Reading the interface of a minibinder against shikimate kinase

The starting design was a 68-residue minibinder that laid three helices against shikimate kinase from Eubacteriales. The structures and binding outcomes described here came from computational prediction, and none was measured.

Target sequence: MKDNIILIGFMGTGKTTISHELSKLTGYKEIDTDQYVEEKEGLSIPDLFSKHGEEYFRDLETKALTDLQNINHIIISCGGGIVLRDKNVELLKCKGQIVLLTALPETILERVKENQDRPILRNNMNLPFIEELMNKRKDKYLSVADIIIETDNKDITAIAKEILSKVNFTLPSQFTTTNSQENLP

Starting design: MEKEEIEKLRDKVEMLLIELKKIAGPESWWMYYRAYDKLPKSKNLSPKSLEKFIEYLERVLEEYEAKQ

Structure prediction before any mutation:
């Protein structure tokens, strides 16, 4: 059985930040699928869309998961649409444990608006729209997840420790720590 | 100034995203929004990269309008 930790979830749930914290706590290498695709192609995702279209990008996501299939002890942060392709779900389920990060629609909206300090787009984002987006993905996310973690009003370290308490992750038997700060002078 | 040009081009991208919101449906729209959100926020952002993304979004909008 592979011991990889796979993070999925809607944009604004903190996958990248939580992945960093998990890596600090486990020593596992982190891989972000969006970053992996960008590095392999030498192009940003918007440039990939502009030059080749979205289906080409989806094929690159599948290729990324295929490239990773024999690597162990990694944290994989998945782009939000990866689970929409059945082949990708198959590849993920073979690699490790899938952790769904969730947040309330209000939290997602706040996070999106904080990233948009320009009035045109900011003024056109609303809660019903975010709820509709989340509801369309809800069943797919729930069907693929092994573990579900609510992220609202929790600090990053608490979320990471909650994940580690629920995944099949083995530390040395004489070593029972909730974070690395307990072991520092 | 290049900063003023970038601001105007970003306005145009955002107006296109709003038009797409009306006809593309939420899931497809979120994908285009996500691509826009990944553009460099600062020094790597250029008028040329924004112009290419505008052309892409214009083609996408035309495709959706043709389906009506």
């Amino acid at each position: 059985m592979k011991d990889n930790i796979i993070l999925i979830g809607f944009m604004g749930t903190g996958k990248t930040t939580i992945s960093h914290e998990l890596s600090k706590l486990t020593g596992y290498k982190e891989i972000d699928t969006d970053q992996y695709v960008e590095e392999k192609e030498g192009l940003s995702i918007p440039d990939l869309f502009s030059k080749h279209g979205e289906e080409y990008f989806r094929d690159l996501e599948t290729k990324a998961l295929t490239d990773l299939q024999n690597i162990n002890h990694i944290i994989i942060s998945c782009g939000g649409g990866i689970v929409l392709r059945d082949k990708n779900v198959e590849l993920l389920k073979c690699k490790g444990q899938i952790v769904l990060l969730t947040a309330l629609p209000e939290t997602i909206l706040e996070r999106v608006k904080e990233n948009q300090d320009r009035p045109i787009l900011r003024n056109n984002m609303n809660l019903p729209f975010i709820e509709e987006l989340m509801n369309k993905r809800k069943d797919k996310y729930l069907s693929v997840a092994d573990i579900i973690i609510e992220t609202d009003n929790k600090d990053i370290t608490a979320i990471a420790k909650e994940i580690l308490s629920k995944v099949n992750f083995t530390l040395p038997s004489q070593f029972t720590t909730t974070n690395s700060q307990e072991n520092l002078p | 100034m290049e900063k003023e040009e970038i601001e105007k081009l970003r306005d145009k991208v955002e107006m296109l995203l709003i038009e797409l919101k009306k006809i593309a449906g939420p899931e497809s729209w979120w994908m285009y929004y996500r691509a826009y959100d990944k553009l460099p926020k600062s020094k790597n952002l250029s008028p040329k990269s924004l112009e290419k993304f505008i052309e892409y979004l214009e083609r996408v909008l035309e495709e959706y309008e043709a389906k009506q």

The binder's first helix ran along the target from Arg118 to Asn124, with Glu7, Asp11 and Glu14 forming salt bridges to that arginine. Its second helix set Trp29 and Trp30 against a hydrophobic patch that included target Met11, Met125 and Phe129, then continued past target Phe49 and Pro46. Its third helix rested near target Pro46 and Ser50. Each mutant was compared with the parent, meaning the best design up to that point.

The first mutant was K52Q+Y56M. In the third helix, Lys52 only grazed target Ser50, while Tyr56 lay against target Phe49, Ser50 and Gly53. The pair was predicted to strengthen binding and became the parent. Gln52 remained peripheral, Met56 kept the contacts with Phe49 and Ser50, and binder Tyr32 now also reached Phe49. A flexible methionine may have let its neighbours settle, though the two mutations could not be told apart.

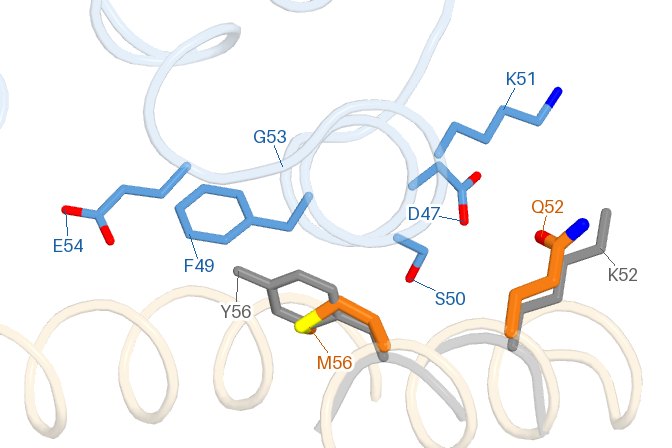
Y56M and K52Q near target Phe49, Ser50 and Lys51, with old side chains gray, new ones orange and target residues blue. The close-ups each come from a single predicted structure, whose polar contacts are dashed; the text goes by what most predictions agree on, which may be fewer bonds.

D11N+W30F altered two helices. Asp11 had paired with target Arg118 and touched Ile120, and Trp30 had spread across target Phe10, Met11, Val112, Met125, Phe129, Ile130 and Leu133. The mutant ranked level with the parent, which was kept. Asn11 hydrogen-bonded to Arg118, while the smaller Phe30 no longer reached Val112, Phe129 or Ile130. Either both mutations mattered little or their effects cancelled.

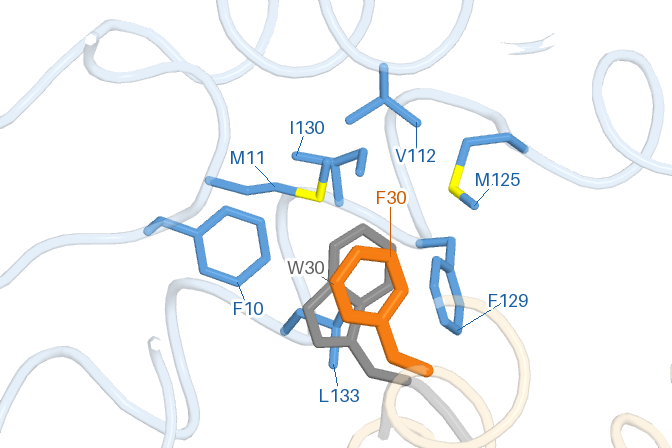
W30F among target Phe10, Met11, Val112, Met125, Phe129, Ile130 and Leu133.

D11E+A35P lengthened the acid facing target Arg118 and replaced Ala35, which sat against target Phe49 in the second helix. This was expected to be a far weaker binder, and no reliable bound arrangement emerged. Proline lacks the backbone hydrogen that a helix needs, making it the likelier cause, but Glu11 was not tested alone.

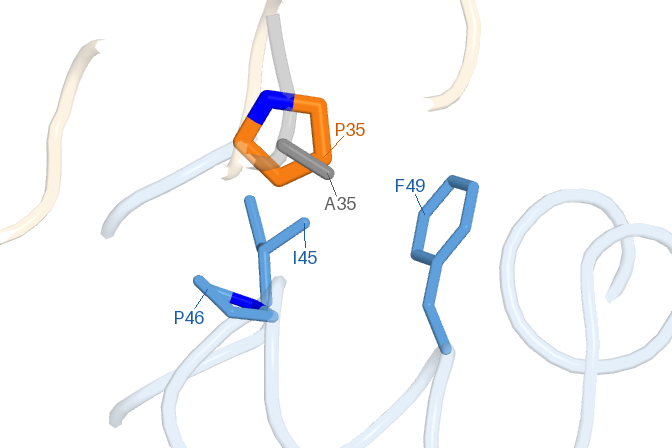
A35P laid onto the parent's pose, beside target Ile45, Pro46 and Phe49.

In R10K+P26I, the outgoing Arg10 had formed a salt bridge with target Asp117 and leaned on Arg118. Pro26, early in the second helix, had touched target Phe129, Glu132 and Lys136. The mutant ranked lower. Lys10 lost the salt bridge, and although Ile26 added target Leu133, binder Lys21 lost its hydrogen bond to the backbone of target Asn124. Either mutation could have been responsible.

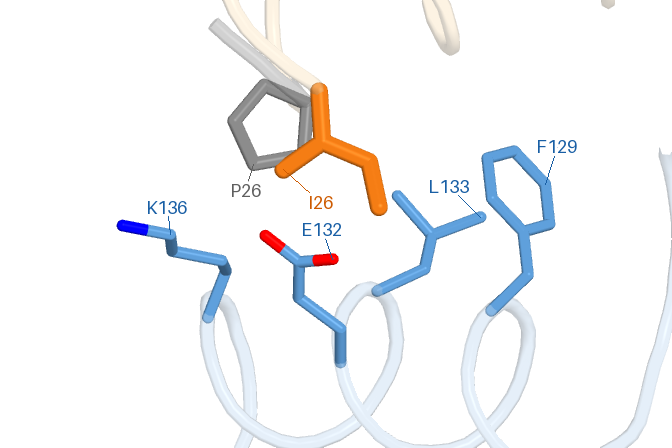
P26I beside target Phe129, Glu132, Leu133 and Lys136.

P26I was then made alone, removing the same proline from beside target Phe129. It too was predicted to weaken binding. Ile26 again gained Leu133, but the first helix lost its links to target Asp117, Leu121 and the Asn124 backbone. Proline suits the opening of a helix, and here it probably helped position the first two helices. Extra local contact did not make up for replacing it.

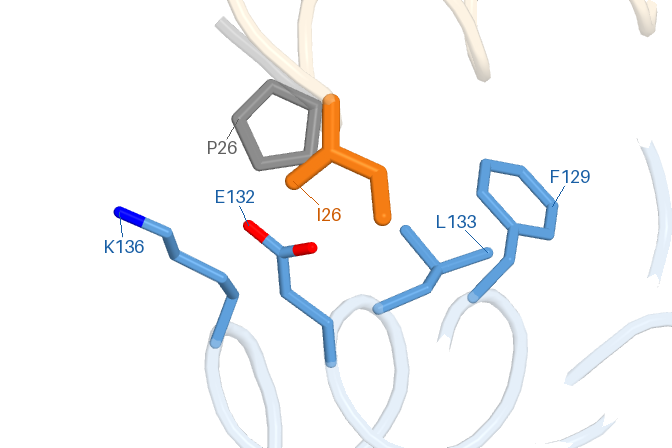
P26I as a single mutation, with target Phe129, Glu132, Leu133 and Lys136.

P26F+R34F put aromatic rings in place of that proline and of Arg34, which lay against target Met11. The combination was predicted to impair binding severely, and the binder could not be placed with confidence. This agreed with a preference for proline at position 26, although the loss of Arg34 may have contributed.

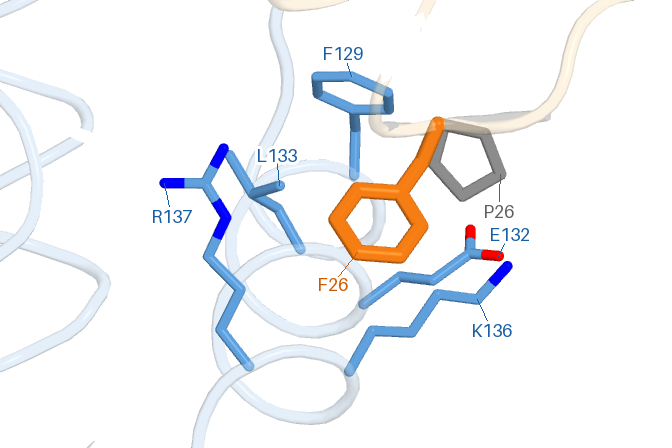
P26F near target Phe129, Glu132, Leu133, Lys136 and Arg137.

E7W+W29I exchanged Glu7, a salt-bridge partner of target Arg118, and Trp29, which covered target Met125 and Phe129. The mutant ranked far lower and had no dependable pose. It gave up a charge pair and a broad hydrophobic face together, and either loss might have been enough.

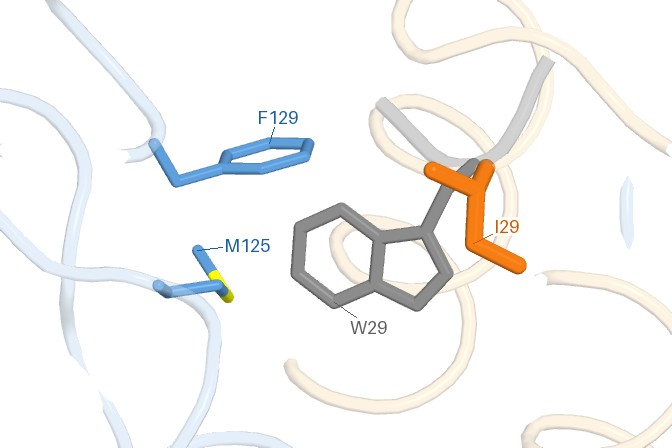
W29I next to target Met125 and Phe129.

A35G+F53H changed the alanine against target Phe49 and the third-helix phenylalanine against target Pro46. A much weaker binder was expected, again without a trustworthy model of the complex. Glycine removes a methyl group and loosens a helix, while histidine is more polar than phenylalanine, so both plausibly undermined this nonpolar contact.

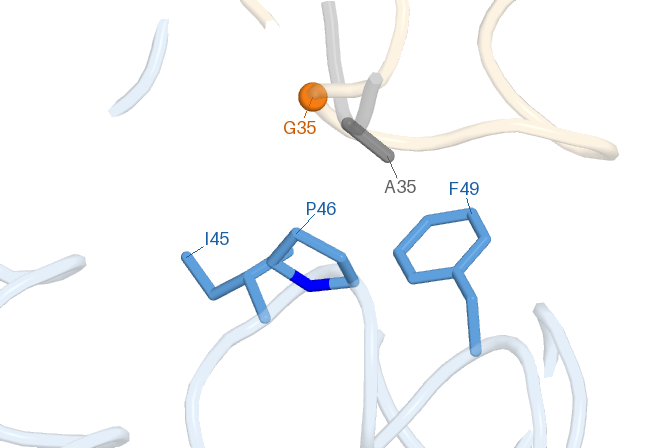
A35G superimposed on the parent's pose, with target Ile45, Pro46 and Phe49.

D11N+Q52L revisited Asp11, still touching target Arg118 and Ile120, along with Gln52, which skimmed target Ser50 and Lys51. It was predicted to improve binding, and both mutations were carried forward. Asn11 hydrogen-bonded to Arg118, and Leu52 stayed at the margin. Elsewhere, binder Lys21 gained a second hydrogen bond to target Asn124, and binder Lys41 reached the backbone of target Asn115. With Glu7 and Glu14 nearby, Arg118 may not have needed a third acid, though leucine's preference for helices could also have helped.

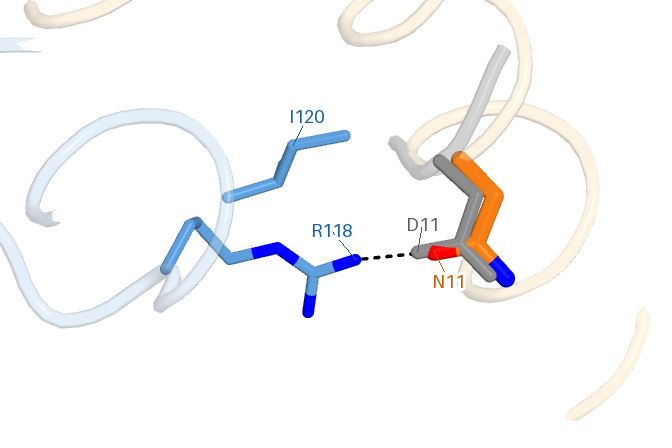
D11N beside target Arg118 and Ile120.

W30F was next tried alone, where the tryptophan touched target Phe10, Met11, Val112, Met125, Phe129 and Leu133. It ranked below the new parent. Phe30 fell short of Val112, and binder Lys21 lost its added hydrogen bond. The larger indole ring apparently filled this patch better. In the earlier D11N+W30F mutant, a benefit from Asn11 may have masked that cost.

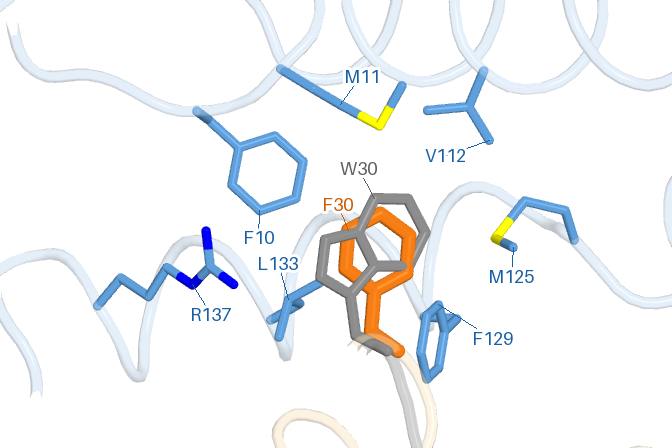
W30F with target Phe10, Met11, Val112, Met125, Phe129, Leu133 and Arg137.

M31S shortened a second-helix residue that had rested on target Phe49 and Glu54. The mutation was predicted to strengthen binding, giving a new parent. Ser31 formed hydrogen bonds with target Glu54 and Arg58, and binder Phe53 gained a backbone hydrogen bond to target Ser50. A hydroxyl can both donate and accept hydrogen bonds, which probably suited this charged spot better than methionine did.

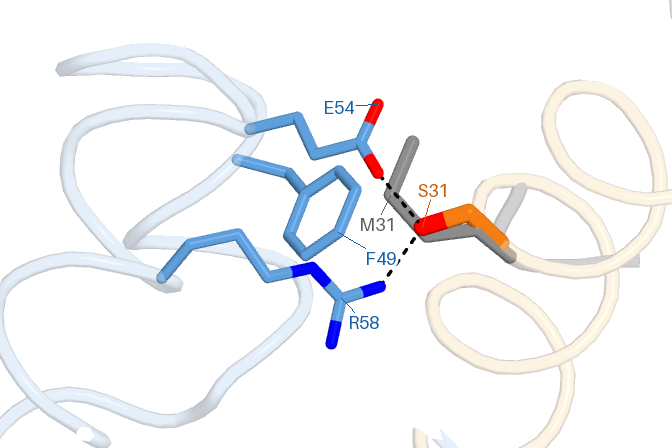
M31S near target Phe49, Glu54 and Arg58.

K21T replaced the first-helix lysine that hydrogen-bonded to both the side chain and backbone of target Asn124 and lay across Phe129. The mutant was expected to be a far weaker binder. Thr21 still touched Phe129 but made neither hydrogen bond, and binder Glu27 lost its salt bridge to target Arg137. New contacts with target Ile120 did not compensate. Lysine's reach and terminal amine seemed important for anchoring this end of the helix.

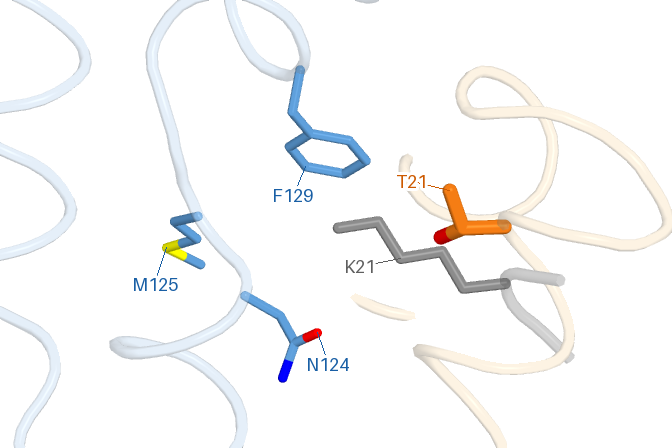
K21T beside target Asn124, Met125 and Phe129.

A35V+S49I introduced branched side chains at Ala35, against target Phe49, and at binder Ser49, a third-helix residue hydrogen-bonded to target Asp47. It ranked far lower. Val35 touched target Ile45 and Pro46 as well as Phe49, Ile49 met Asp47 without a hydrogen bond, and binder Phe53 lost its hold on target Pro46 and Ser50. Valine may have crowded a tight space, while isoleucine offered the acid no polar partner.

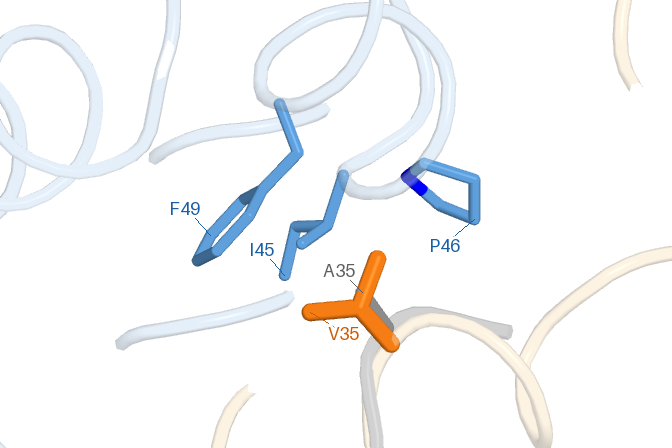
A35V against target Ile45, Pro46 and Phe49.

M56Y restored the original tyrosine where methionine lay on target Phe49 and Ser50. It was predicted to leave binding essentially unchanged, so the parent stood. Tyr56 touched the same two residues, while binder Tyr32 slipped off Phe49. Either side chain seemed able to cover this surface.

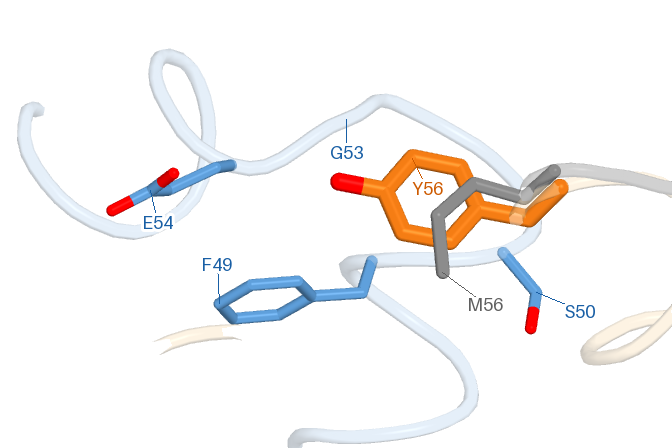
M56Y near target Phe49, Ser50, Gly53 and Glu54.

R10K by itself changed an arginine that, in this parent, lay against the similarly charged target Arg118 without bridging to Asp117. The mutant ranked about the same and was not adopted. Lys10 kept both the contact and the proximity of like charges, which probably explains why little changed.

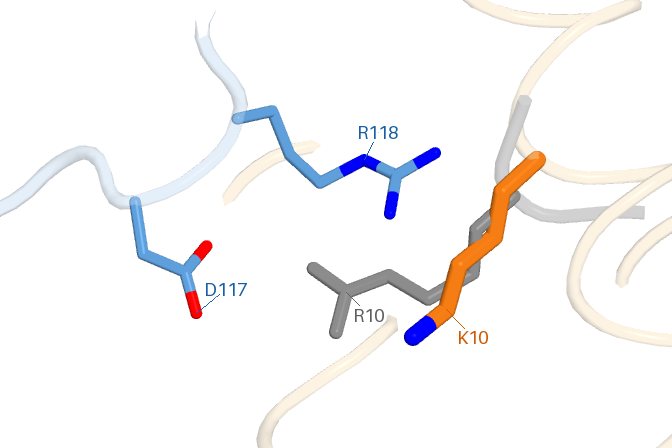
R10K beside target Asp117 and Arg118.

S49R+M56Y combined a change at the serine bonded to target Asp47 with one at the methionine on target Phe49 and Ser50. This was expected to be a stronger binder, and it became the parent. Arg49 formed a salt bridge with Asp47 and a hydrogen bond with target Ser44. Tyr56 kept methionine's contacts, and binder Arg59 reached the backbone of Ser50, while binder Lys21 retained only its backbone bond to target Asn124. Because M56Y alone had been neutral on the same parent, the gain most likely came from arginine complementing the acid.

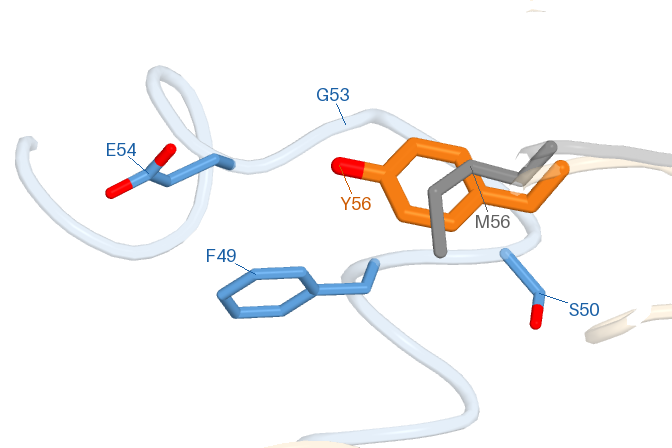
M56Y from the S49R+M56Y mutant, with target Phe49, Ser50, Gly53 and Glu54.

E14D+W30F shortened Glu14, which bridged to target Arg118 and touched Leu121, and reduced the tryptophan on the hydrophobic patch. The pair was predicted to weaken binding greatly, with no convincing pose. W30F alone had done less harm on an earlier parent, so an aspartate too short to pair well with Arg118 may have compounded the loss.

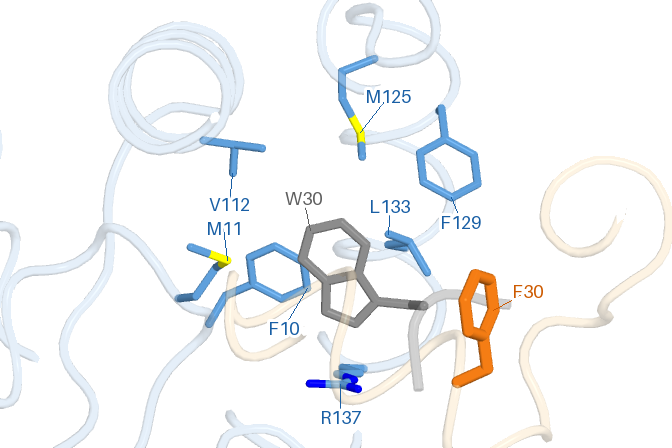
W30F overlaid on the parent's pose, among target Phe10, Met11, Val112, Met125, Phe129, Leu133 and Arg137.

The best design overall was therefore the S49R+M56Y mutant, which ranked far higher than the start and had a confidently predicted interface. With Tyr56 restored, its net changes were D11N+M31S+S49R+K52L.

Final design: MEKEEIEKLRNKVEMLLIELKKIAGPESWWSYYRAYDKLPKSKNLSPKRLELFIEYLERVLEEYEAKQ

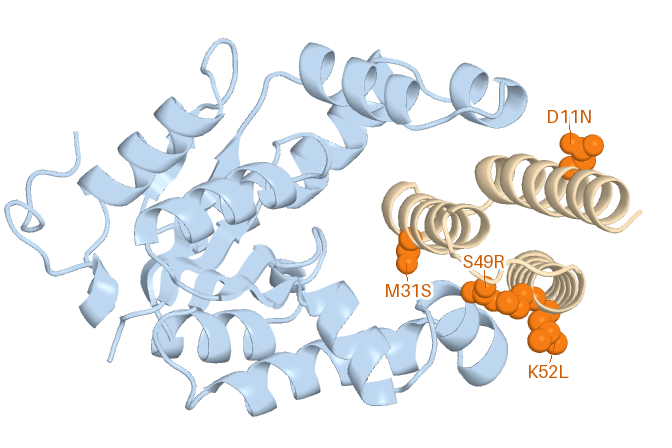
The final complex, with the target pale blue, the binder pale orange and side chains that differ from the start shown as orange spheres.

Taken together, the predictions favored a large aromatic anchor surrounded by well-matched polar contacts. Binder Trp30 suited the patch around target Met11, Val112, Met125 and Phe129, with Trp29 beside it and Pro26 at its edge. The long Lys21 suited the backbone of target Asn124. In the best design, target Arg118 was met by two glutamates, at binder positions 7 and 14, and a neutral Asn11. On the other side, the predictions favored a small hydroxyl at binder position 31 for target Glu54 and Arg58, and arginine at position 49 for target Asp47. Binder Ala35 and Phe53 supplied the nonpolar fit against target Phe49 and Pro46.

Binder position 10 tolerated arginine or lysine, and position 56 methionine or tyrosine. The predictions argued against shrinking Trp30, shortening Lys21 or replacing Pro26. Proline, glycine and valine at position 35, and replacements of Glu7, Glu14, Trp29, Arg34 or Phe53, also called for caution, though each fared badly only alongside another mutation. Added bulk that touched more of the target was not favored when established contacts elsewhere were lost.